# A nanobody against a PqqA binding protein

The target is a PqqA binding protein from Alphaproteobacteria, possibly a single domain of it, and the binder is a nanobody (VHH). All structures and outcomes here are computed predictions, not laboratory measurements. Residues are numbered sequentially along each chain, without an antibody numbering scheme.

Target sequence: MAGAVVFGEDSVPHLPRGVRLKFDTPRDQWVLLAPERMFVLDEIAHEIIKCCDGEANVAAIVDDLSGRFEAPRDAVAKDVIALLQDFADKGVMDA

Starting nanobody: QVQLVESGGGLVQAGGSLRLSCAASGRTLSTYNMGWFRQAPGKEREFVAAISWIFNYKYYADSVKGRFTISRDNAKNTVYLQMNSLKPEDTAVYYCAASSNLYRVTSPESYDYWGQGTQVTVSS

Computed backbone of the complex, before any changes:
């Protein structure tokens, strides 16, 4: 259980055991699969989750995304951390 | 519990502009995805535009790209749809929608809350 995880810029996010990204070819969409749940990811959520490989920390993820989406770093950091925290609360993100 | 109220609809000549507003009450929607959909008589409700709370990332139907702009003002708990270069085929009832699900913005099934709609009529 990934409860009590609090994300900050030093956190190294990864998908917990049994959770994976999958491309749903018939529906042309990315999904995050968990044992009894599925989350359909829109484009921006998919880009963030793709970075959660257990090697990059949040700071590095934020630097990459702020450059690629040409968005202010402060805003990107806040939103990335909020998404990771939401997914951790749902049991589909760990660090 | 969320209540959404659209305004700003009306009758406009082709080539004209309208600005739709969607005021939310009951909850702060700063972490909700917000969308605009439209429905012409006898047709299914179709996606127009959405704004994700993540990076305020914006999505548009191909038929409105370059003409419509979605935006949000979290301090006013309001979402806007600026509609420029309007065409008769834009005539429809426009609905505002809100979803606490972070991940599906173009599908009406993903939205938990819906407004009552505002009529937009574009005359030739």
């Amino acid at each position: 259980m990934a409860g009590a995880v609090v994300f900050g810029e030093d956190s190294v996010p990864h998908l917990p055991r049994g959770v994976r990204l999958k491309f749903d070819t018939p529906r042309d969409q990315w999904v995050l699969l968990a044992p009894e749940r599925m989350f359909v990811l829109d484009e921006i959520a998919h880009e963030i989750i793709k970075c959660c490989d257990g090697e990059a920390n949040v700071a590095a993820i934020v630097d990459d995304l702020s450059g690629r989406f040409e968005a202010p770093r402060d805003a990107v950091a806040k939103d990335v951390i909020a998404l990771l925290q939401d997914f951790a609360d749902k049991g589909v993100m760990d660090a | 519990q969320v209540q959404l109220v659209e305004s700003g609809g009306g009758l406009v000549q082709a080539g004209g502009s309208l600005r739709l507003s969607c005021a939310a009450s009951g909850r702060t929607l700063s972490t909700y995805n917000m969308g605009w959909f439209r429905q012409a008589p006898g047709k299914e409700r179709e996606f127009v535009a959405a704004i994700s709370w993540i990076f305020n990332y914006k999505y548009y139907a191909d038929s409105v790209k370059g003409r419509f702009t979605i935006s949000r003002d979290n301090a006013k708990n309001t979402v806007y749809l600026q509609m420029n270069s309007l065409k008769p085929e834009d005539t429809a009832v426009y609905y505002c929608a809100a979803s606490s699900n972070l991940y599906r913005v173009t599908s009406p099934e993903s939205y938990d809350y819906w407004g009552q709609g505002t009529q937009v009529t574009v005359s030739s």

The starting design rests on a largely helical face of the target. In the binder's CDR2, W53 lies against target D79, A82 and L83, and I54 against I44 and L83. Binder F55 meets I44, I48, V76, D79 and V80, and its backbone hydrogen-bonds to D79. Binder Y57 and Y59 hydrogen-bond to target E43 and D42, respectively.

From CDR3, Y103 packs against target V40, L41, A45, L83 and F87, hydrogen-bonds to D86, and pairs backbone to backbone with D42. Binder R104 rests on V40.

Each mutant is made from, and compared with, the template: the best design so far, initially the starting one.

## Y59F/R104E

The Y59F/R104E mutant is predicted to perform far worse than the template. Binder Y59 normally hydrogen-bonds to target D42 and packs against D42 and E43, while R104 lies on V40. The mutant has no reliable docked structure. Phenylalanine lacks the tyrosine hydroxyl, and glutamate brings negative charge toward an acidic patch, so either mutation could be responsible.

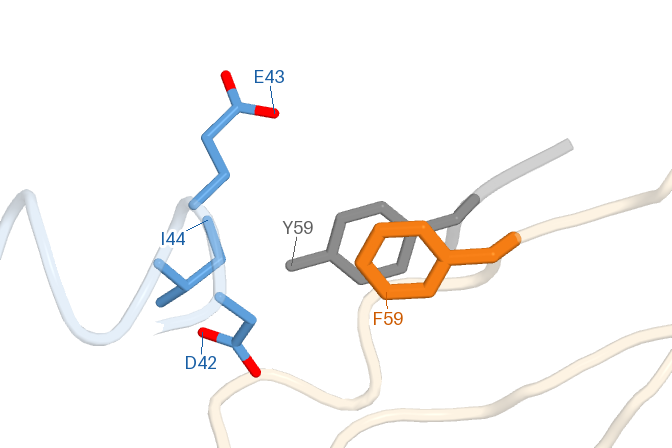
Y59F is shown with target D42, E43 and I44, with the old side chain gray, the new one orange and target residues blue. The close-ups each come from a single predicted structure, whose polar contacts are dashed; only those that persist from model to model count as bonds in the text.

## S52N

The S52N mutant should bind far less avidly than the template, according to the prediction. Binder S52 only grazes target D42 and I44, yet with asparagine the complex cannot be modelled with confidence. The serine may occupy a space too tight for a larger side chain, or help to shape CDR2.

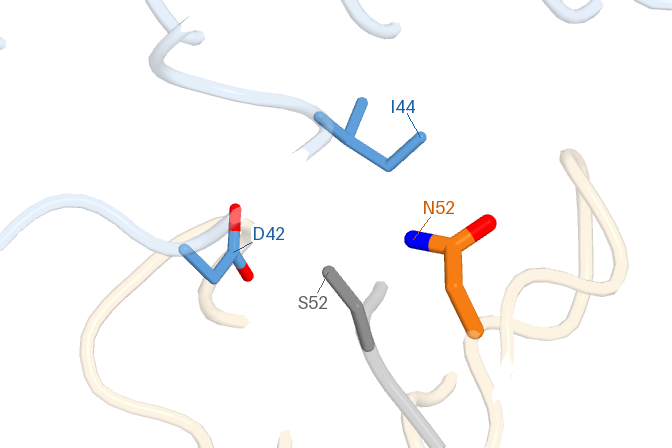
S52N is shown beside target D42 and I44.

## Y57F

After Y57F, the binder is expected to hold the target far more loosely than the template does. Binder Y57 hydrogen-bonds to target E43 and packs against E43, I44 and F69; the mutant finds no convincing placement. Since only the hydroxyl is removed, the bond to E43 probably supplies something that ring packing alone cannot.

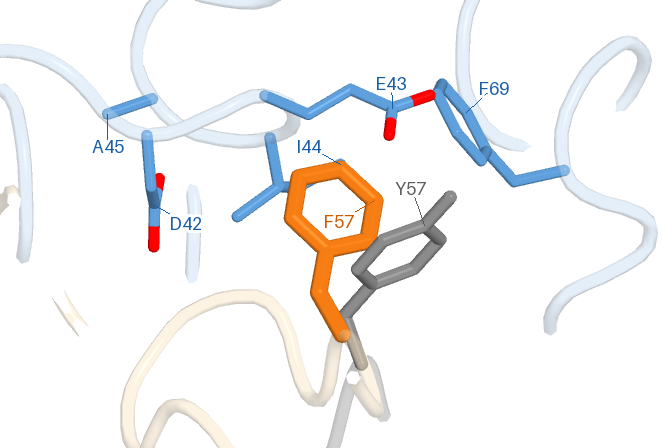
Y57F, laid onto the template's pose, is shown with target D42, E43, I44, A45 and F69.

## R104W

The computed verdict on R104W is that it is inconsequential, and the template is kept. Binder R104 packs against target V40; tryptophan retains that contact and also reaches D42. Trading a positive charge for a large ring changes little overall, which suggests that the arginine's charge is dispensable and that more surface here earns nothing.

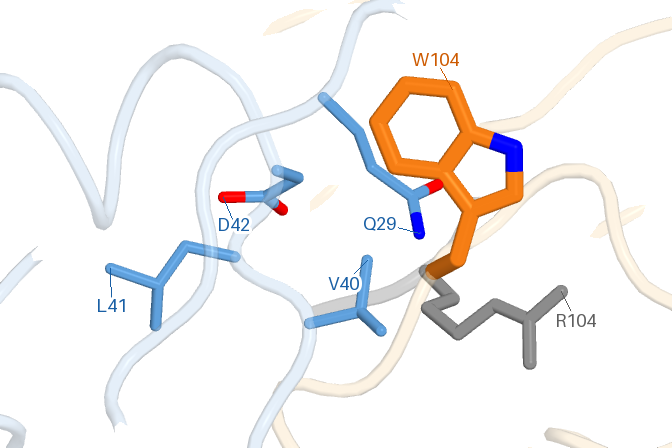
R104W is shown with target Q29, V40, L41 and D42.

## I54A

Against the target, I54A is predicted to fare far worse than the template. Binder I54 lies against target I44 and L83, nonpolar residues on separate helices. With alanine, no dependable binding mode emerges. A methyl group is probably too short to bridge them, leaving a gap in the hydrophobic center of the interface.

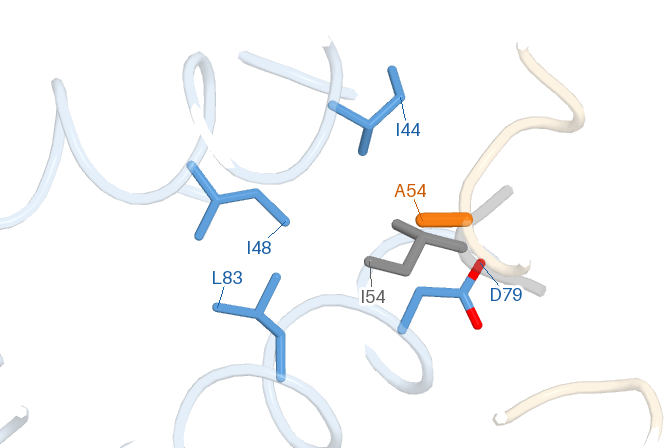
I54A is shown with target I44, I48, D79 and L83.

## L102F

The modelled L102F mutant should bind less avidly than the template. Binder L102, in CDR3, makes only glancing contact with target D42, L83, D86 and F87, and the mutant's position on the target is uncertain. A rigid ring may crowd this spot, right beside the binder's extensively engaged Y103.

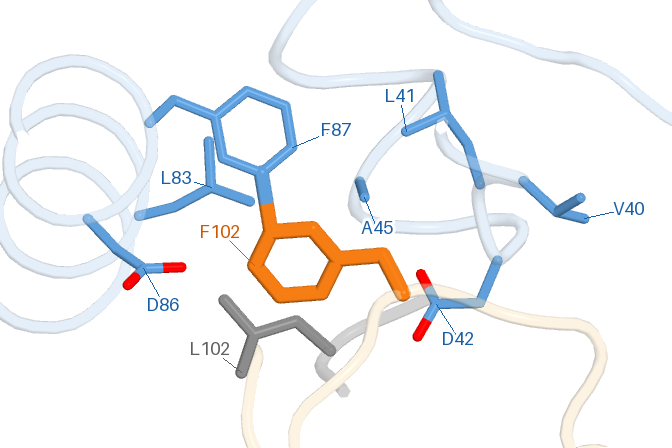
L102F is shown with target V40, L41, D42, A45, L83, D86 and F87.

## S52L/Y57D

With S52L/Y57D, the predicted hold on the target is far looser than the template's. Binder S52 sits lightly by target D42 and I44, while Y57 bonds to E43 and covers I44 and F69. No credible complex is obtained. Leucine adds bulk, and aspartate replaces a hydrogen-bonding ring with a charge that may repel E43, but their effects cannot be separated.

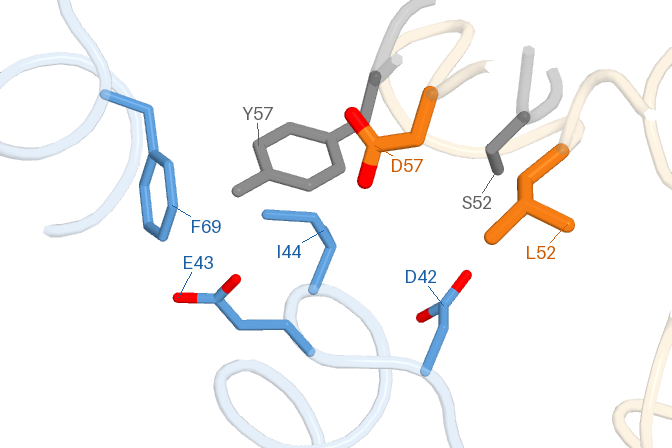
S52L and Y57D are shown with target D42, E43, I44 and F69.

## Y59N

Y59N is computed to be strongly detrimental relative to the template. It removes the binder tyrosine that bonds to target D42 and lies along D42 and E43, and the docking becomes unreliable. Asparagine can also donate hydrogen bonds, but it probably lacks the reach and broad packing surface of tyrosine.

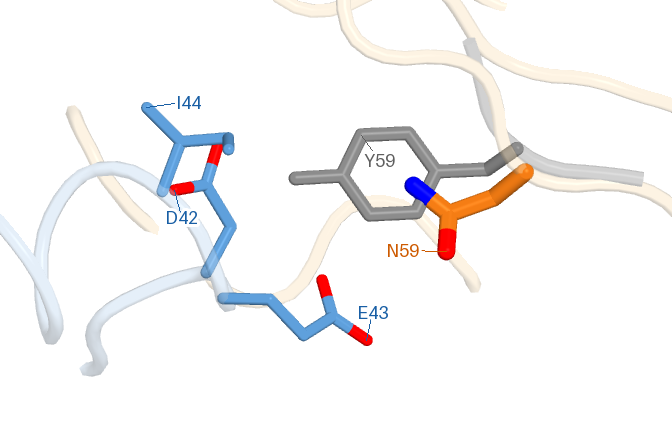
Y59N is shown with target D42, E43 and I44.

## I54M

The I54M mutant is predicted to perform worse than the template. The packing of binder I54 against target I44 and L83 gives way to an ill-defined complex. Methionine preserves nonpolar bulk and costs less than alanine does, but it is unbranched and flexible. The site appears to prefer the shape of isoleucine as well as its size.

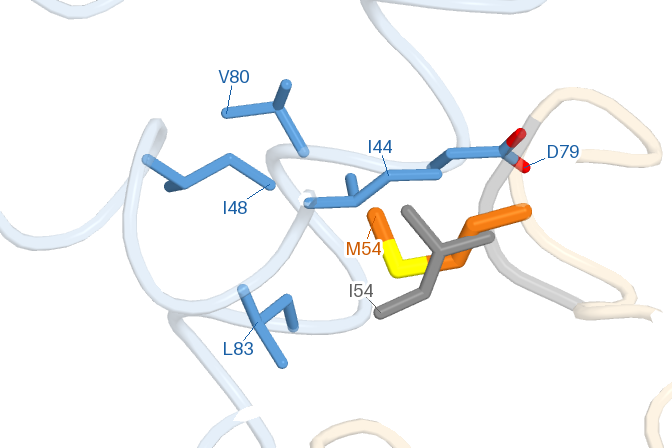
I54M is shown with target I44, I48, D79, V80 and L83.

## F55M

The F55M mutant is expected to bind more avidly than the template. Binder F55 packs against target I44, I48, V76, D79 and V80. Methionine keeps I44, V76 and the backbone hydrogen bond to D79, gives up the other packing, and gains F69. A flexible chain may settle into this nonpolar hollow between helices more comfortably than a ring. The mutant becomes the template.

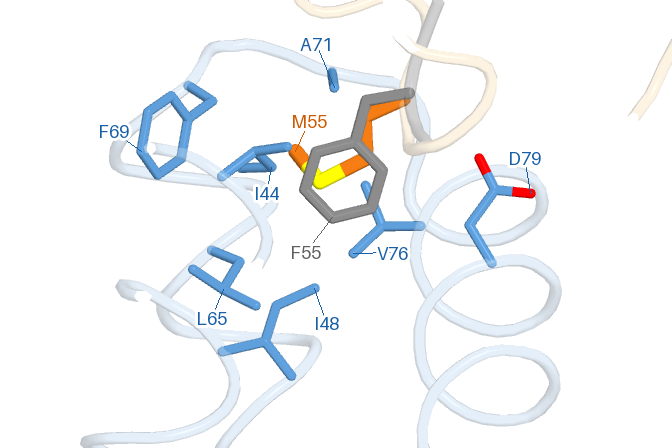
F55M is shown with target I44, I48, L65, F69, A71, V76 and D79.

## N101G/L102N

After N101G/L102N, the binder is predicted to hold on more tightly than the template does. Binder position 101 has no lasting target contact before or after. L102 packs against target L83 and F87 in this template, whereas asparagine only brushes these and V40, L41, D42 and D86. Elsewhere, binder I54 gains contact with target A45, and Y103 loses contact with F39.

The contacts do not readily explain the gain. Glycine's backbone freedom or asparagine's polarity may let CDR3 sit better, but neither mutation is tested alone. Both join M55 in the new template.

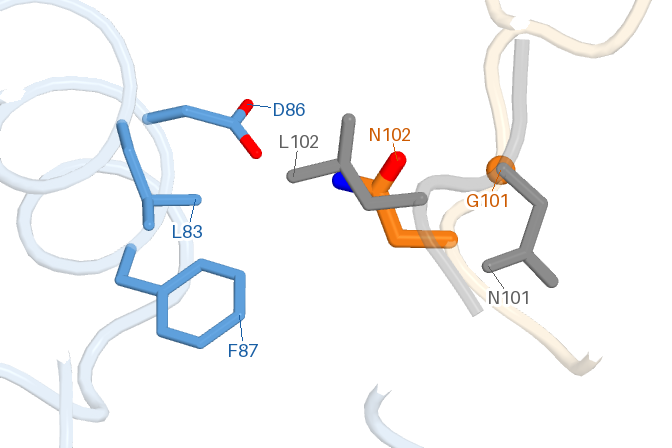
N101G and L102N are shown with target L83, D86 and F87.

## S52F

The prediction rates S52F as strongly detrimental compared with the template. Binder S52 still makes only faint contact with target D42 and I44, and phenylalanine leaves the complex without a trustworthy arrangement. That a nonpolar ring fares as poorly as polar asparagine points to limited room at this position.

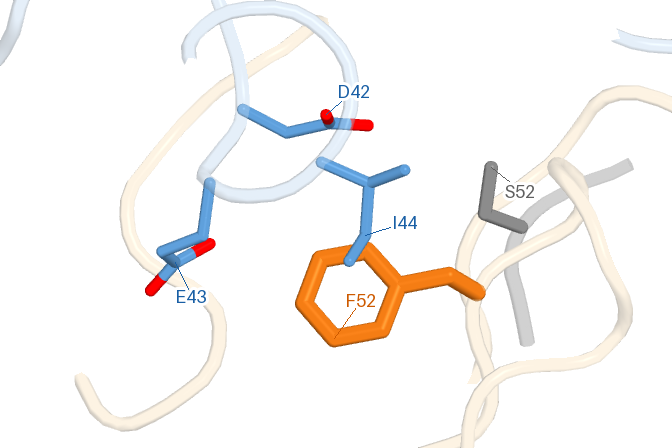
S52F is shown with target D42, E43 and I44.

## S52E/S99R

Against the target, S52E/S99R is computed to perform far worse than the template. Binder S52 skims target D42 and I44, while S99, in CDR3, has no consistent contact. The mutant cannot be placed with confidence. Glutamate puts bulk and negative charge near D42, and arginine might disturb CDR3; this mutant alone cannot apportion the loss.

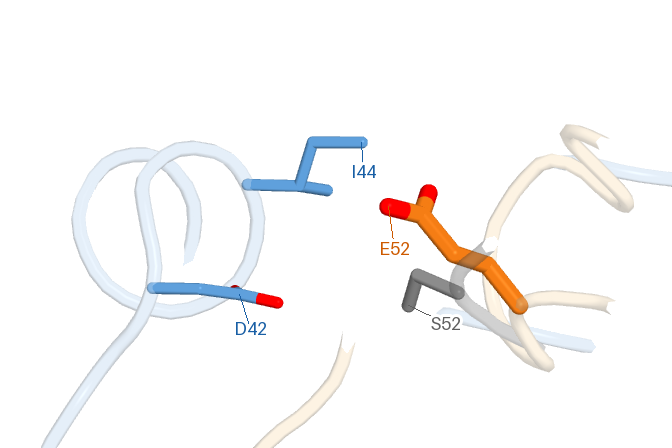
The S52E mutation of this pair is shown with target D42 and I44.

## K58T

The K58T mutant should, by prediction, bind far less avidly than the template, and its docking is uncertain. Binder K58 makes no sustained contact with the target, so lost contacts offer no explanation. It lies between Y57 and Y59, and threonine might shift these neighbors. Losing a positive charge near an acidic surface is another possibility.

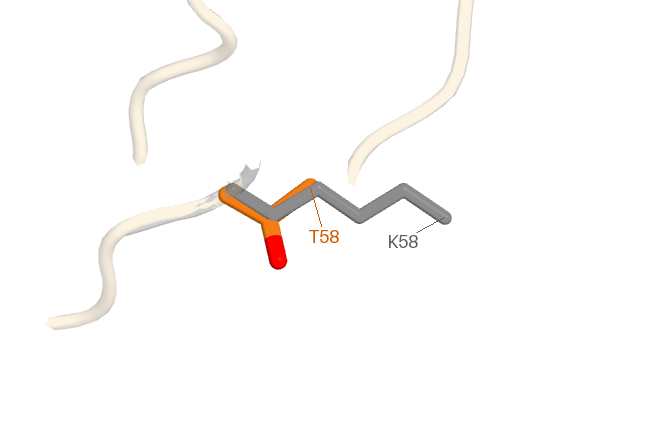
K58T is laid onto the template's pose, with no target residue close enough to be drawn.

## W53L/R104I

After W53L/R104I, the modelled grip on the target is far looser than the template's. Binder W53 covers target D79, A82 and L83, and R104 now packs against and hydrogen-bonds to Q29. The mutant has no well-defined pose. Given the earlier tolerance of R104W, losing the broad W53 ring is a plausible cause, although neither mutation is isolated.

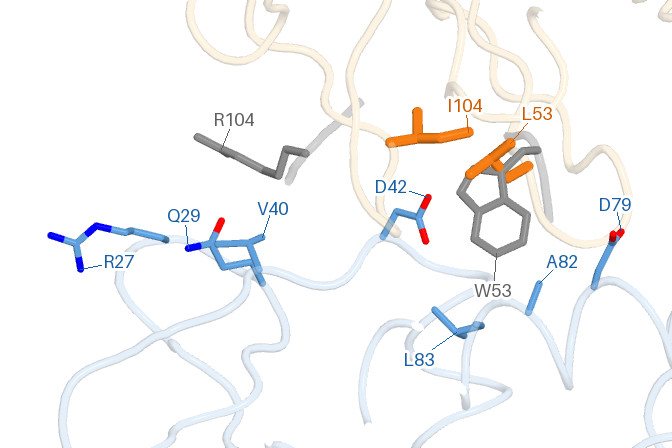
W53L and R104I, laid onto the template's pose, are shown with target R27, Q29, V40, D42, D79, A82 and L83.

## S52E

On its own, S52E is judged by the computation to be strongly detrimental relative to the template. The light touch of binder S52 on target D42 and I44 is again replaced by an unreliable complex, so this mutation suffices for a large loss without S99R. Repulsion from D42 may contribute, but size is the factor shared with the uncharged replacements.

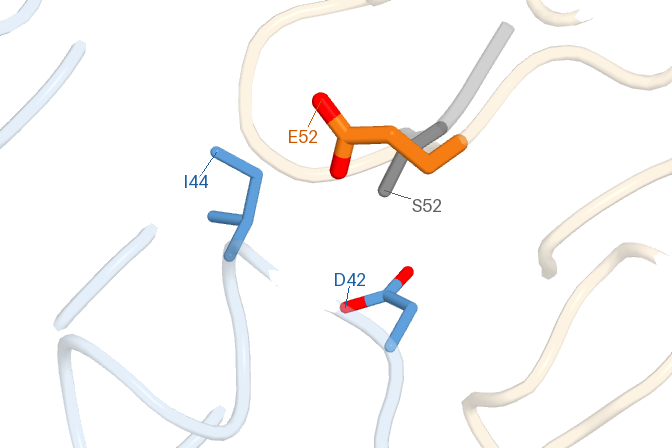
S52E is shown beside target D42 and I44.

## R104G

The R104G mutant is predicted to perform far better than the template. Binder R104 packs against target Q29 and hydrogen-bonds to it, whereas glycine merely grazes V40. The gain thus comes despite lost contacts. Since swapping arginine for another large residue changed little, the benefit may lie in shedding bulk or in freeing the backbone next to Y103. R104G is carried into the template.

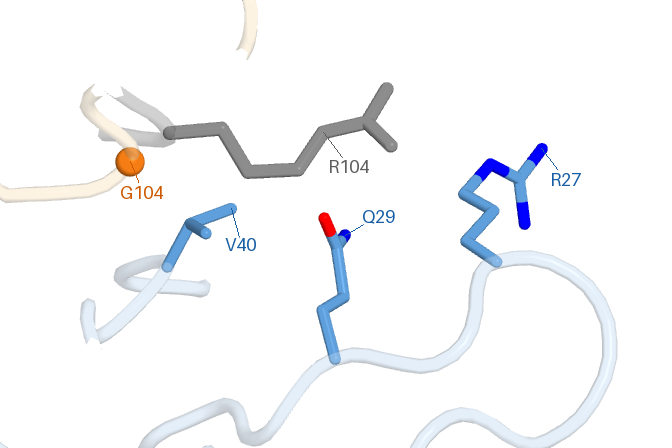
R104G is shown with target R27, Q29 and V40.

## Y57L/Y59V

The Y57L/Y59V mutant is expected to bind far less avidly than the template. Binder Y57 bonds to target E43 and packs against E43, I44 and F69. Y59 packs against D42 and E43, and bonds to D42 and the backbone of E43 and I44. The mutant yields no convincing complex. Neither aliphatic side chain can form hydrogen bonds, a likely reason for the loss, though their shares are unknown.

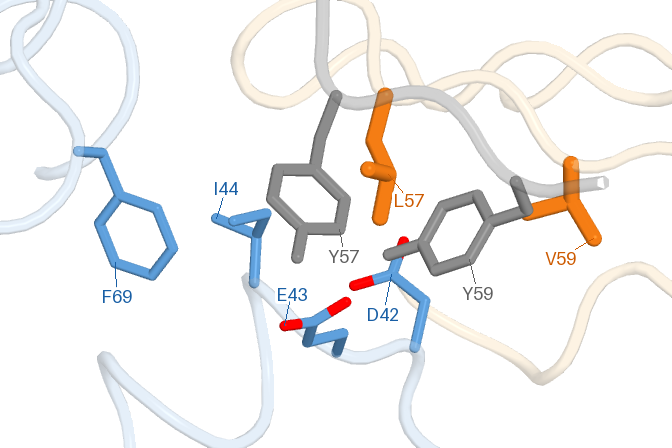
Y57L and Y59V are shown with target D42, E43, I44 and F69.

## The resulting design

The best design overall is F55M/N101G/L102N/R104G. It is predicted to bind far better than the starting nanobody, with a confidently modelled interface.

Final nanobody: QVQLVESGGGLVQAGGSLRLSCAASGRTLSTYNMGWFRQAPGKEREFVAAISWIMNYKYYADSVKGRFTISRDNAKNTVYLQMNSLKPEDTAVYYCAASSGNYGVTSPESYDYWGQGTQVTVSS

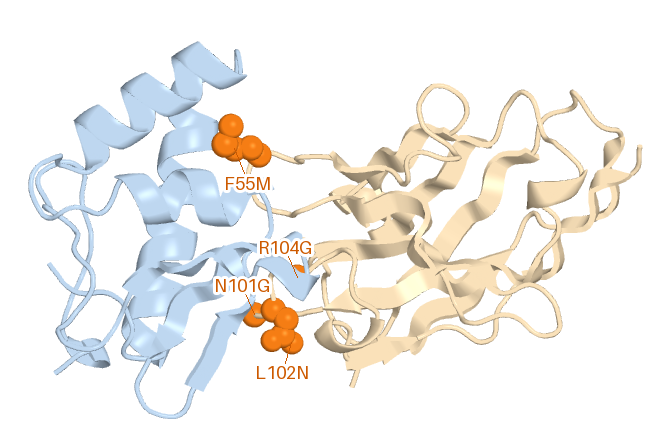
The whole final complex is shown with the target pale blue, the binder pale orange and the side chains that differ from the start as orange spheres.

## What the target asks of a binder

The predictions favor well-fitted nonpolar side chains against the target's helices: branched isoleucine at binder position 54, against I44, A45 and L83, and flexible methionine at 55, against I44, F69 and V76. Binder W53 covers D79, A82 and L83 and seems worth keeping, though it is never changed alone.

At the target's acidic D42 and E43, they favor tyrosines at binder positions 57 and 59, which combine packing with hydrogen bonding. In CDR3, Y103 is never mutated but remains central, packing against target A45, L83 and F87 and bonding to D86 and the D42 backbone. Around it, the preference is for small or flexible residues: G101 with N102, and G104. Binder V105 adds packing against D42.

The changes to avoid, on these predictions, are enlarging binder S52, shrinking or unbranching I54, replacing Y57 or Y59, putting phenylalanine at 102, and exchanging K58 for threonine. A residue with little target contact is not necessarily free to change, and a closer fit can count for more than additional contacts.